# Nanobody variants against a Spizellomycetales Alba-like protein

The target was the DNA/RNA-binding protein Alba-like domain-containing protein from Spizellomycetales.

Target sequence (possibly a single domain): MEKYRRTAVGEEAEGDTAAENEIRISSHGKIRTYVAQILGLLKEGKHVVIIGKGKTINKAVTVAEIAKRRLDGKVKQDTDICSVEATDVWDPIEEDLDRLLVTRHLPCIKLTLHMVDS

Starting nanobody, numbered sequentially rather than by an antibody scheme: QVQLQESGGGLVQAGGSLRLSCAASGSDISNLPVGWYRQAPGKQREFVAISYGGRTIYAGSVKGRFTISRDNAKNTVYLQMNSLEPEDTAVYYCNVIVGDDEYWGQGTQVTVSA

A model of the two together, with the target as the first chain:
Amino acid sequence: MEKYRRTAVGEEAEGDTAAENEIRISSHGKIRTYVAQILGLLKEGKHVVIIGKGKTINKAVTVAEIAKRRLDGKVKQDTDICSVEATDVWDPIEEDLDRLLVTRHLPCIKLTLHMVDS
Amino acid sequence: QVQLQESGGGLVQAGGSLRLSCAASGSDISNLPVGWYRQAPGKQREFVAISYGGRTIYAGSVKGRFTISRDNAKNTVYLQMNSLEPEDTAVYYCNVIVGDDEYWGQGTQVTVSA
Repeated sequence: MEKYRRTAVGEEAEGDTAAENEIRISSHGKIRTYVAQILGLLKEGKHVVIIGKGKTINKAVTVAEIAKRRLDGKVKQDTDICSVEATDVWDPIEEDLDRLLVTRHLPCIKLTLHMVDS
Repeated sequence: QVQLQESGGGLVQAGGSLRLSCAASGSDISNLPVGWYRQAPGKQREFVAISYGGRTIYAGSVKGRFTISRDNAKNTVYLQMNSLEPEDTAVYYCNVIVGDDEYWGQGTQVTVSA
């Protein structure tokens, strides 16, 4: 790819608006913000789905562990690991070349938390 | 100051075994999730395994061959790699988050020859 540079990383999927109970972990998001969101939803009796992709998997797990500790272990976790497609955009640095779209597979973790019987 | 140091990499023939270590200093990681990642030349860094809360999760490509373990007295996490294949050739990194801060080691090279 000497004649190209990557101009978009396909970690952001179409339909980036998360569902009300879905928390998508980003590299730049703050753990304490995610934890506060999780605790709020769980105290309302809702379940929470935490999503981490690629390098954010540890962060997703970390956020879930903090939330469980804050609730004294009264939370049950279901864990699913999967693969999602990500498409990267490579733009040419030379005038006569076309844009390239490169599809790759990215590991994804989904952590579903819910309160254990009240 | 939190620091992670990976070790145990090297050259091994296919079918062989290696044990990687991730030694932490500056913070106790006994109760923190610790992840292993790897990066082959020309590829993106990919998830290998994570240990958290008495649980472990492995990428499908390494499940059954790789095992995470911990020695909390040494503040160290291990990755036992068995039945190594040429496709396992990569730089292996460990990763931990303390507070809001993410830490990565420098990486250790694993090379599996046919």

All structures were modeled, and every effect on binding is a prediction drawn from them, not a measurement.

## 1. G53T

Binder Gly53, in CDR2, only grazed Glu65 on a target helix. Upon this swap, the complex was predicted to form about as readily as with the starting design. The threonine hydrogen-bonded to Glu65, but an exposed hydrogen bond may repay little more than the cost of displacing water. The starting design remained the incumbent.

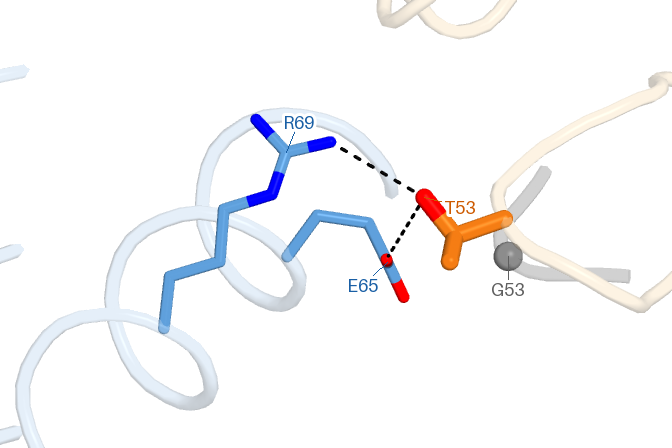
G53T near target Glu65 and Arg69, with the old side chain gray, the new one orange and target residues blue. Each close-up shows one of several predicted models, with close polar atoms joined by dashes; the text follows the consensus of the predictions, so the two can differ.

## 2. R55K/T56S

In the binder's CDR2, Arg55 lay near the like-charged target Lys68, while Thr56 had no lasting contact. Relative to the incumbent, predicted affinity was raised. Neither new residue engaged the target consistently. Relief of charge repulsion was a plausible cause, since lysine is shorter than arginine, although the swaps were not separated. Both were carried forward.

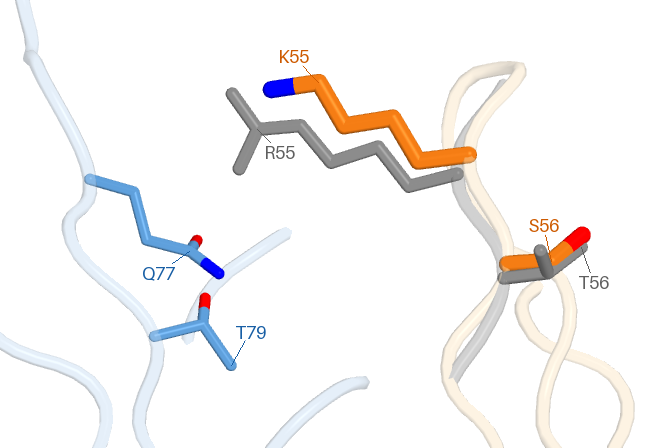
R55K/T56S with target Gln77 and Thr79.

## 3. G35R/G99R

Binder Gly35 (CDR1) brushed target Asn58, and binder Gly99 (CDR3) brushed target Ile31. The variant showed much poorer predicted binding, and no reliable pose emerged. Arginine may have been too bulky near Asn58, or unwelcome on a surface already rich in basic residues. The pair was discarded.

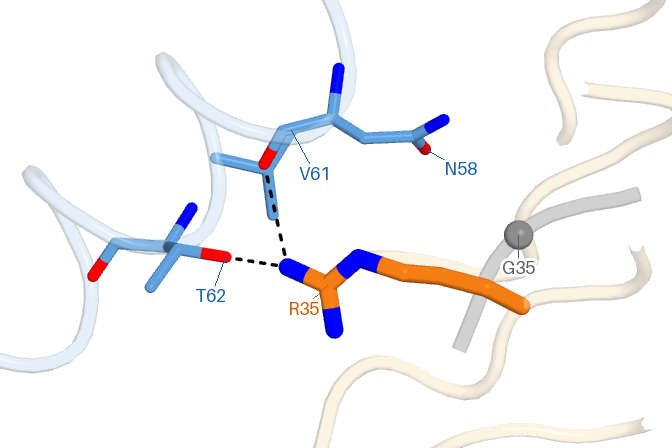
G35R with target Asn58, Val61 and Thr62.

## 4. P33Q/G35T/V96Y/I97Q

Binder Pro33 (CDR1) rested against target Val61, Thr62 and Glu65, and binder Ile97 (CDR3) against target Ile31, Lys59 and Thr62. Binder Gly35 and Val96 skimmed target Asn58. The predicted affinity conferred by these swaps trailed the incumbent's by far, and the binder could not be placed with confidence. Making nonpolar contacts polar while enlarging their neighbors probably disrupted the fit, though no single swap could be blamed.

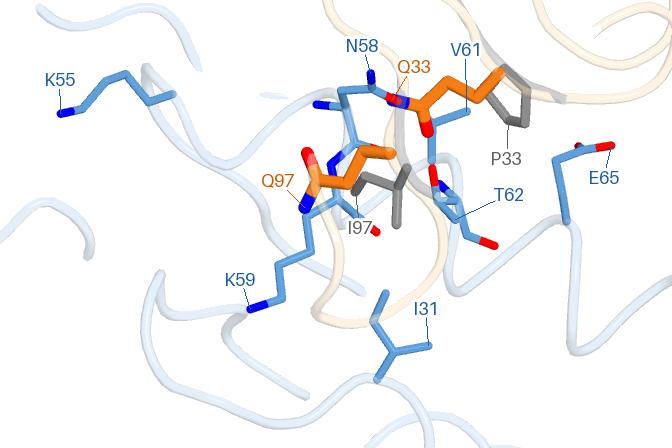
I97Q and P33Q, overlaid on the earlier pose, with target residues including Ile31, Lys59, Val61, Thr62 and Glu65.

## 5. I57A

Binder Ile57, in CDR2, lay against Thr79 and Ile81 on a target strand. When binding was modeled, the result was a large loss relative to the incumbent. The alanine met target Ile81 and Cys82 in a shifted pose. Binder Tyr37 lost its hydrogen bond to the target Asn58 backbone, and binder Phe47 left target Ile57. The shorter side chain apparently let this version of the binder slide, and it was not kept.

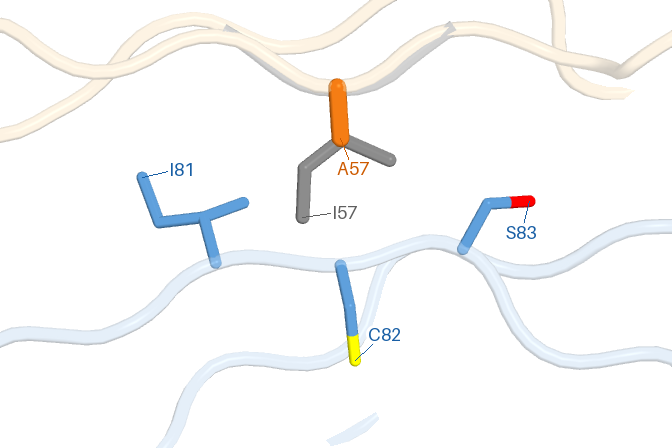
I57A, with the old binder overlaid on the variant's pose, beside target Ile81, Cys82 and Ser83.

## 6. N31S/G53T/I57A/N95Q

The backbone of binder Asn31 (CDR1) hydrogen-bonded to target Arg69, and binder Asn95 (CDR3) bonded to target Asn58 through backbone and side chain. Binder Gly53 and Ile57 adjoined target Glu65 and Thr79/Ile81, respectively. This variant gave a predicted affinity gain and became the incumbent.

In the binder, Gln95 preserved the bonds to Asn58, Thr53 bonded to Glu65, Ala57 stayed against Ile81, and Ser31 only grazed Arg69. Binder Asp100 gained a hydrogen bond to the target Ile31 backbone. Because G53T alone had been neutral and I57A harmful, the benefit seemed to depend on the other swaps or on the combination.

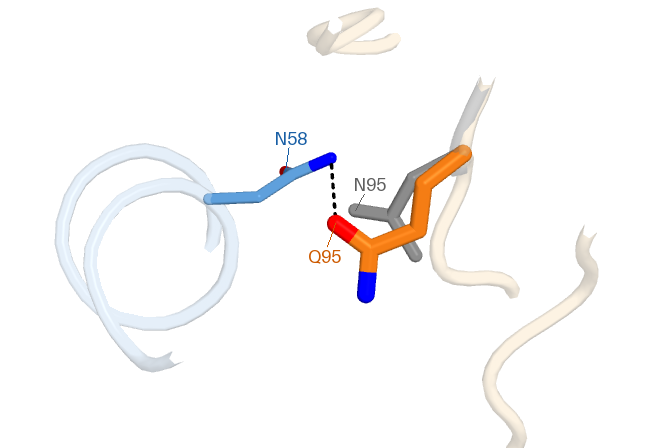
N95Q with target Asn58.

## 7. I50F/Y52N/T53S/Y58L

In the binder's CDR2, Ile50 contacted target Asn58 and Val61, while Tyr52 lay against target Val61 and Glu65 and hydrogen-bonded to Thr79. Binder Thr53 bonded to Glu65, and binder Tyr58 skimmed target Ile81. Upon these swaps, the complex was predicted to form less readily.

Binder Phe50 touched target Val61 and Ile109 instead of Asn58, Asn52 bonded to Glu65 instead of Thr79, Ser53 disengaged, and Leu58 stayed peripheral. Crowding at position 50 or loss of the ring at 52 could have been responsible. The incumbent stood.

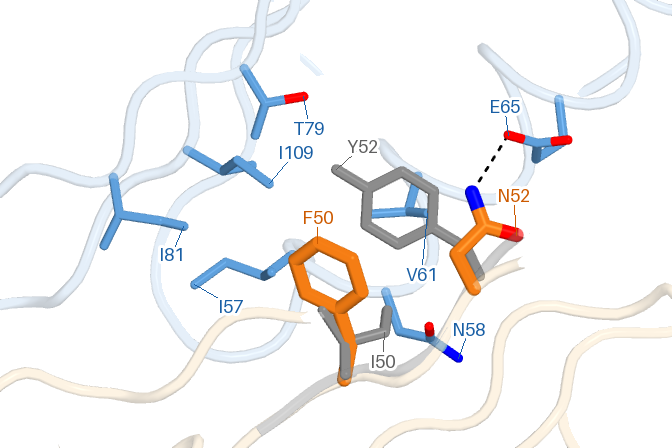
Y52N and I50F with target residues including Asn58, Val61, Glu65, Thr79 and Ile109.

## 8. P33R

Binder Pro33 sat against the helical target residues Val61, Thr62 and Glu65. With arginine there, predicted affinity was sharply lowered. Arg33 retained those neighbors and added hydrogen bonds to target Asn58 and Thr62, but binder Tyr52 lost its packing with Glu65. Proline's compact shape and backbone rigidity were probably worth more than the added bonds, and it was retained.

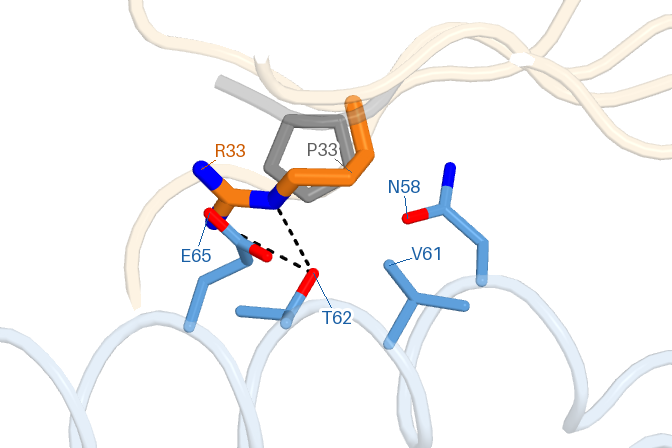
P33R with target Asn58, Val61, Thr62 and Glu65.

## 9. Y58M/E102N

Binder Tyr58 had marginal contact with target Ile81, and binder Glu102 (CDR3) had none that persisted. The variant showed poorer predicted binding and was dropped. Met58 brushed target Ser83, while Asn102 remained unengaged. These contacts did not explain the loss.

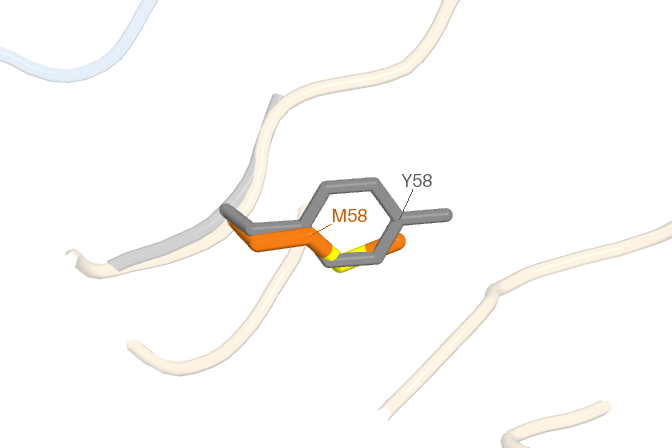
Y58M, with the old binder overlaid on the variant's pose and no target residue near enough to draw.

## 10. E102N

This swap alone removed the charge of binder Glu102, which had no regular partner on the target. The predicted affinity it conferred roughly equaled the incumbent's. Asparagine likewise made no lasting contact, so this swap by itself did not account for trial 9. The incumbent was unchanged.

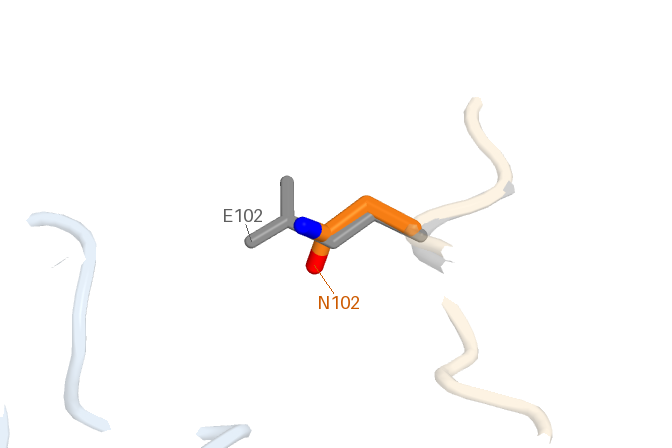
E102N, with no target residue near enough to draw.

## 11. I50Y/T53K

Binder Ile50 lay against target Asn58 and Val61, and binder Thr53 hydrogen-bonded to target Glu65. The modeled result for binding was a large loss, with no dependable pose. Lysine might in principle have paired with Glu65, but the variant failed to show this. As in trial 7, an aromatic ring may have overfilled position 50, although its effect was not isolated.

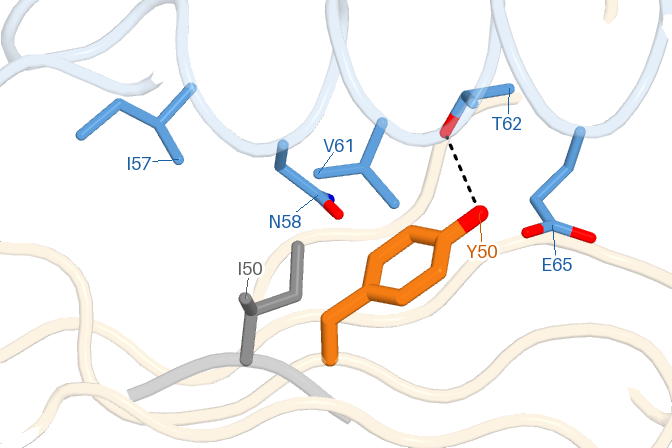
I50Y with target Ile57, Asn58, Val61, Thr62 and Glu65.

## 12. Y58M

Binder Tyr58, at the fringe of target Ile81, was now replaced alone. The variant gave parity in predicted affinity and was not adopted. Methionine touched Ile81 just as lightly. Neither swap from trial 9 was thus harmful separately, and their joint loss remained unexplained.

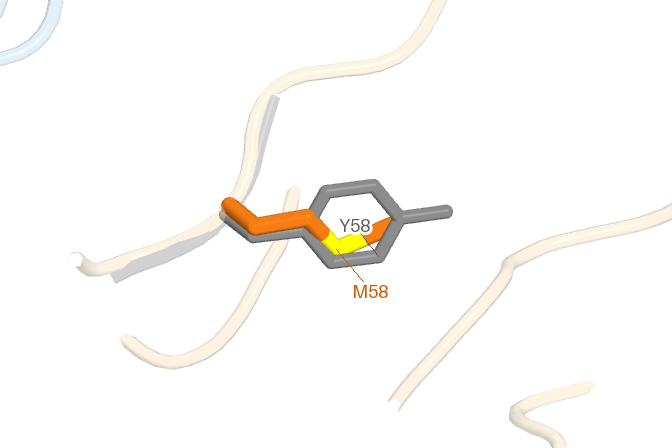
Y58M, with no target residue within drawing range.

## 13. P33L/K55Q/Q95A/V96Y

Binder Pro33 contacted target Val61, Thr62 and Glu65, and binder Gln95 hydrogen-bonded to target Asn58. Binder Lys55 and Val96 grazed target Gln77 and Asn58, respectively. Upon these swaps, the complex was predicted to form far less readily.

The pose moved. Binder Leu33 met target Ile57, and binder Gln55 lay against target Thr79 and Ile81, bonding to the Thr79 backbone. Binder Ala95 and Tyr96 were disengaged, and binder Tyr37 lost its hold on target Lys55. Removing both the proline and the polar partner of Asn58 probably unseated the binder, which was discarded.

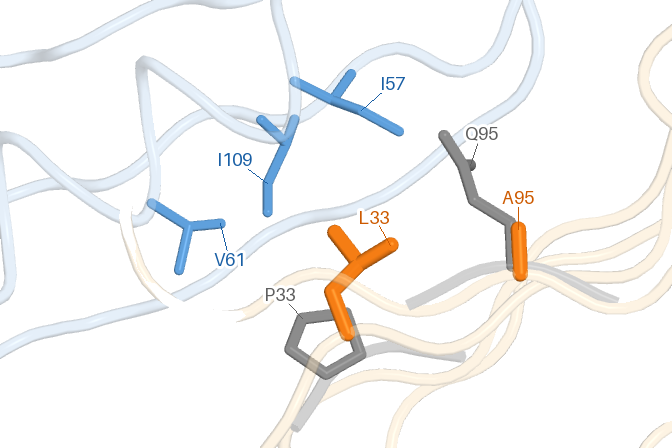
P33L and Q95A, with the old binder overlaid on the variant's pose, near target Ile57, Val61 and Ile109.

## 14. I97Q

Binder Ile97 nestled against target Asn58, Lys59 and Thr62. Relative to the incumbent, the glutamine variant's predicted affinity was lowered. Gln97 kept Lys59 and Thr62 but lost Asn58, and binder Tyr52 lost its packing with target Glu65. A branched nonpolar side chain probably suited the carbon-rich parts of these helix residues better than an amide, and isoleucine stayed.

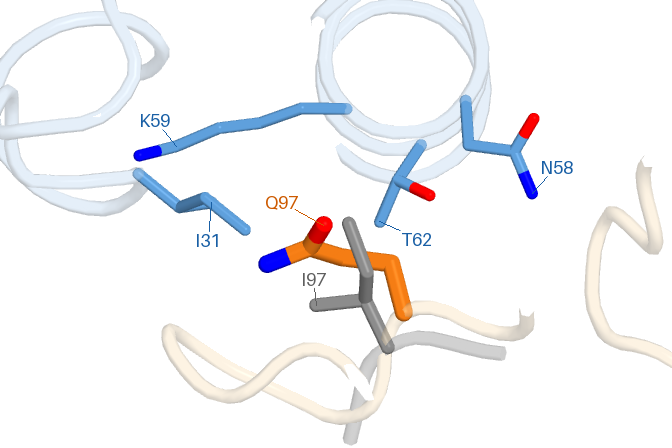
I97Q with target Ile31, Asn58, Lys59 and Thr62.

## 15. S31K/G35D/Y52R/A59S

Binder Ser31 and Gly35 lightly touched target Arg69 and Asn58, respectively. Binder Tyr52 engaged target Val61, Glu65 and Thr79, whereas binder Ala59 (CDR2) had no regular contact. The variant showed much poorer predicted binding and yielded no credible pose. Lysine near Arg69, crowding at position 35 and loss of the tyrosine ring were all possible causes. Every Gly35 replacement had now accompanied a large loss, though never as a lone swap.

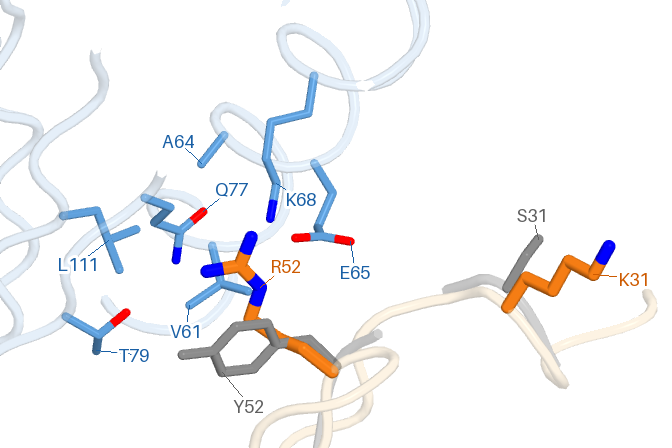
Y52R and S31K, overlaid on the earlier pose, with target residues including Val61, Glu65, Lys68 and Thr79.

## 16. S31D/D100T

Binder Ser31 brushed target Arg69, and binder Asp100 (CDR3) hydrogen-bonded to the target Ile31 backbone. The predicted affinity conferred by this pair fell far below the incumbent's. Asp31 made no lasting contact despite its complementary charge, and Thr100 touched Ile31 without the hydrogen bond. Binder Pro33 and Tyr52 also lost contacts. Asp100 may have helped to fix the binder's orientation, but either swap could have mattered.

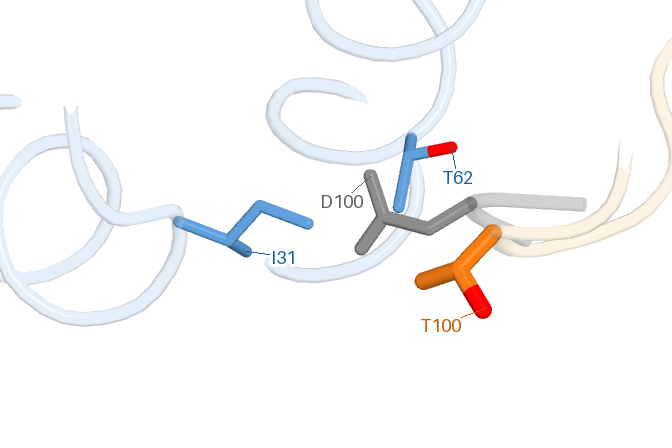
D100T, with the old binder overlaid on the variant's pose, beside target Ile31 and Thr62.

## 17. Y52M/T53R/Y58W/D100G

Binder Tyr52 spanned target Val61, Glu65 and Thr79, and binder Thr53 bonded to Glu65. Binder Tyr58 skimmed target Ile81, while binder Asp100 bonded to the target Ile31 backbone. Modeled binding showed a loss relative to the incumbent, which was kept. Met52 retained only Val61, and Arg53, Trp58 and Gly100 made only glancing contacts. The missing ring and hydrogen bonds plausibly shared the cost.

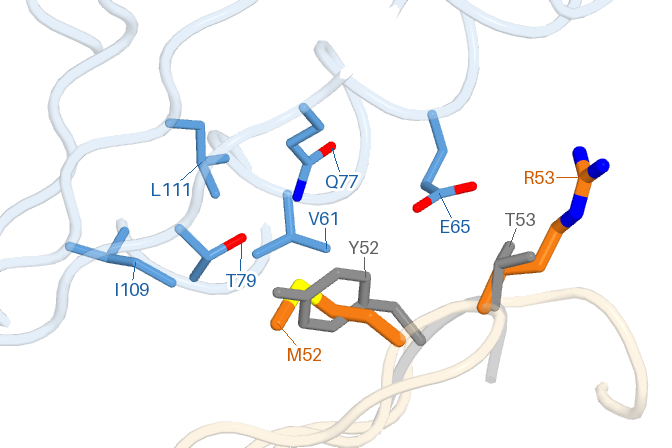
Y52M and T53R with target residues including Val61, Glu65, Gln77 and Thr79.

## 18. I50V

Binder Ile50 pressed against target Asn58 and Val61. The valine variant gave a predicted affinity gain and became the incumbent. Val50 kept only Val61, and packing against Asn58 passed from binder Gln95 and Ile97 to framework Tyr37. Removing one carbon probably eased a tight fit, consistent with the losses in variants bearing phenylalanine or tyrosine here.

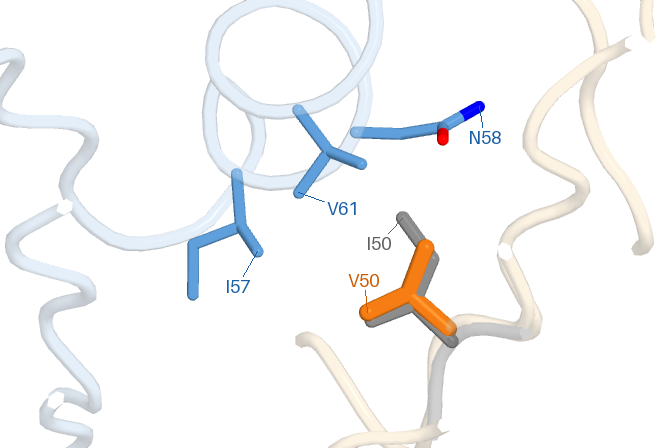
I50V with target Ile57, Asn58 and Val61.

## 19. Y52F/T53H/Y58P/G99E

Binder Tyr52 lay against target Val61 and Glu65, hydrogen-bonding to Thr79, and binder Thr53 bonded to Glu65. Binder Tyr58 and Gly99 grazed target Ile81 and Ile31, respectively. Upon these swaps, the complex was predicted to form about as readily, so the incumbent remained.

Phe52 preserved the packing without the hydrogen bond, His53 and Pro58 made slight contact, and Glu99 made none that persisted. Unless the swaps offset one another, the ring at position 52 mattered more than its hydroxyl.

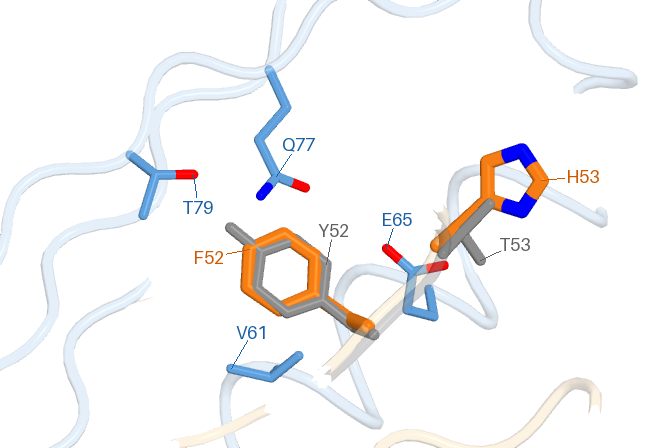
Y52F and T53H with target Val61, Glu65, Gln77 and Thr79.

## 20. Best design and the target's preferences

The best design came from trial 18 and carried N31S/I50V/G53T/R55K/T56S/I57A/N95Q. Its predicted binding was far better than the starting design's, and its interface was modeled with confidence.

Final sequence: QVQLQESGGGLVQAGGSLRLSCAASGSDISSLPVGWYRQAPGKQREFVAVSYTGKSAYAGSVKGRFTISRDNAKNTVYLQMNSLEPEDTAVYYCQVIVGDDEYWGQGTQVTVSA

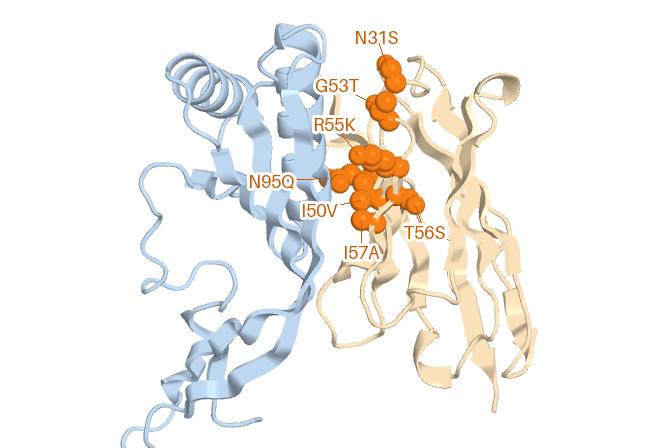
The final complex, with the target pale blue, the binder pale orange and side chains differing from the start as orange spheres.

The predictions favored a close fit along the target helix bearing Asn58, Val61, Thr62 and Glu65. On the binder, this meant proline at 33, a small branched side chain at 50, an aromatic ring at 52 and nonpolar isoleucine at 97, beside target Lys59. Target Asn58 was hydrogen-bonded by binder Gln95 and, through its backbone, by Tyr37. Binder Phe47, never varied, covered target Ile57, Ile81 and Pro107.

At the edges, binder Asp100 bonded to the target Ile31 backbone, the Ser31 backbone to target Arg69, and Gln44 to target Arg104. The bond from binder Thr53 to target Glu65 appeared dispensable, and binder positions 58 and 102 tolerated the single swaps tested.

The predictions disfavored replacing binder Pro33, making position 97 polar, and shortening Ile57 without accompanying changes. Less certainly, because these swaps came only in groups, they argued against any side chain at 35, aromatic bulk at 50, a nonaromatic residue at 52, loss of Asp100, and arginine at 55 near target Lys68.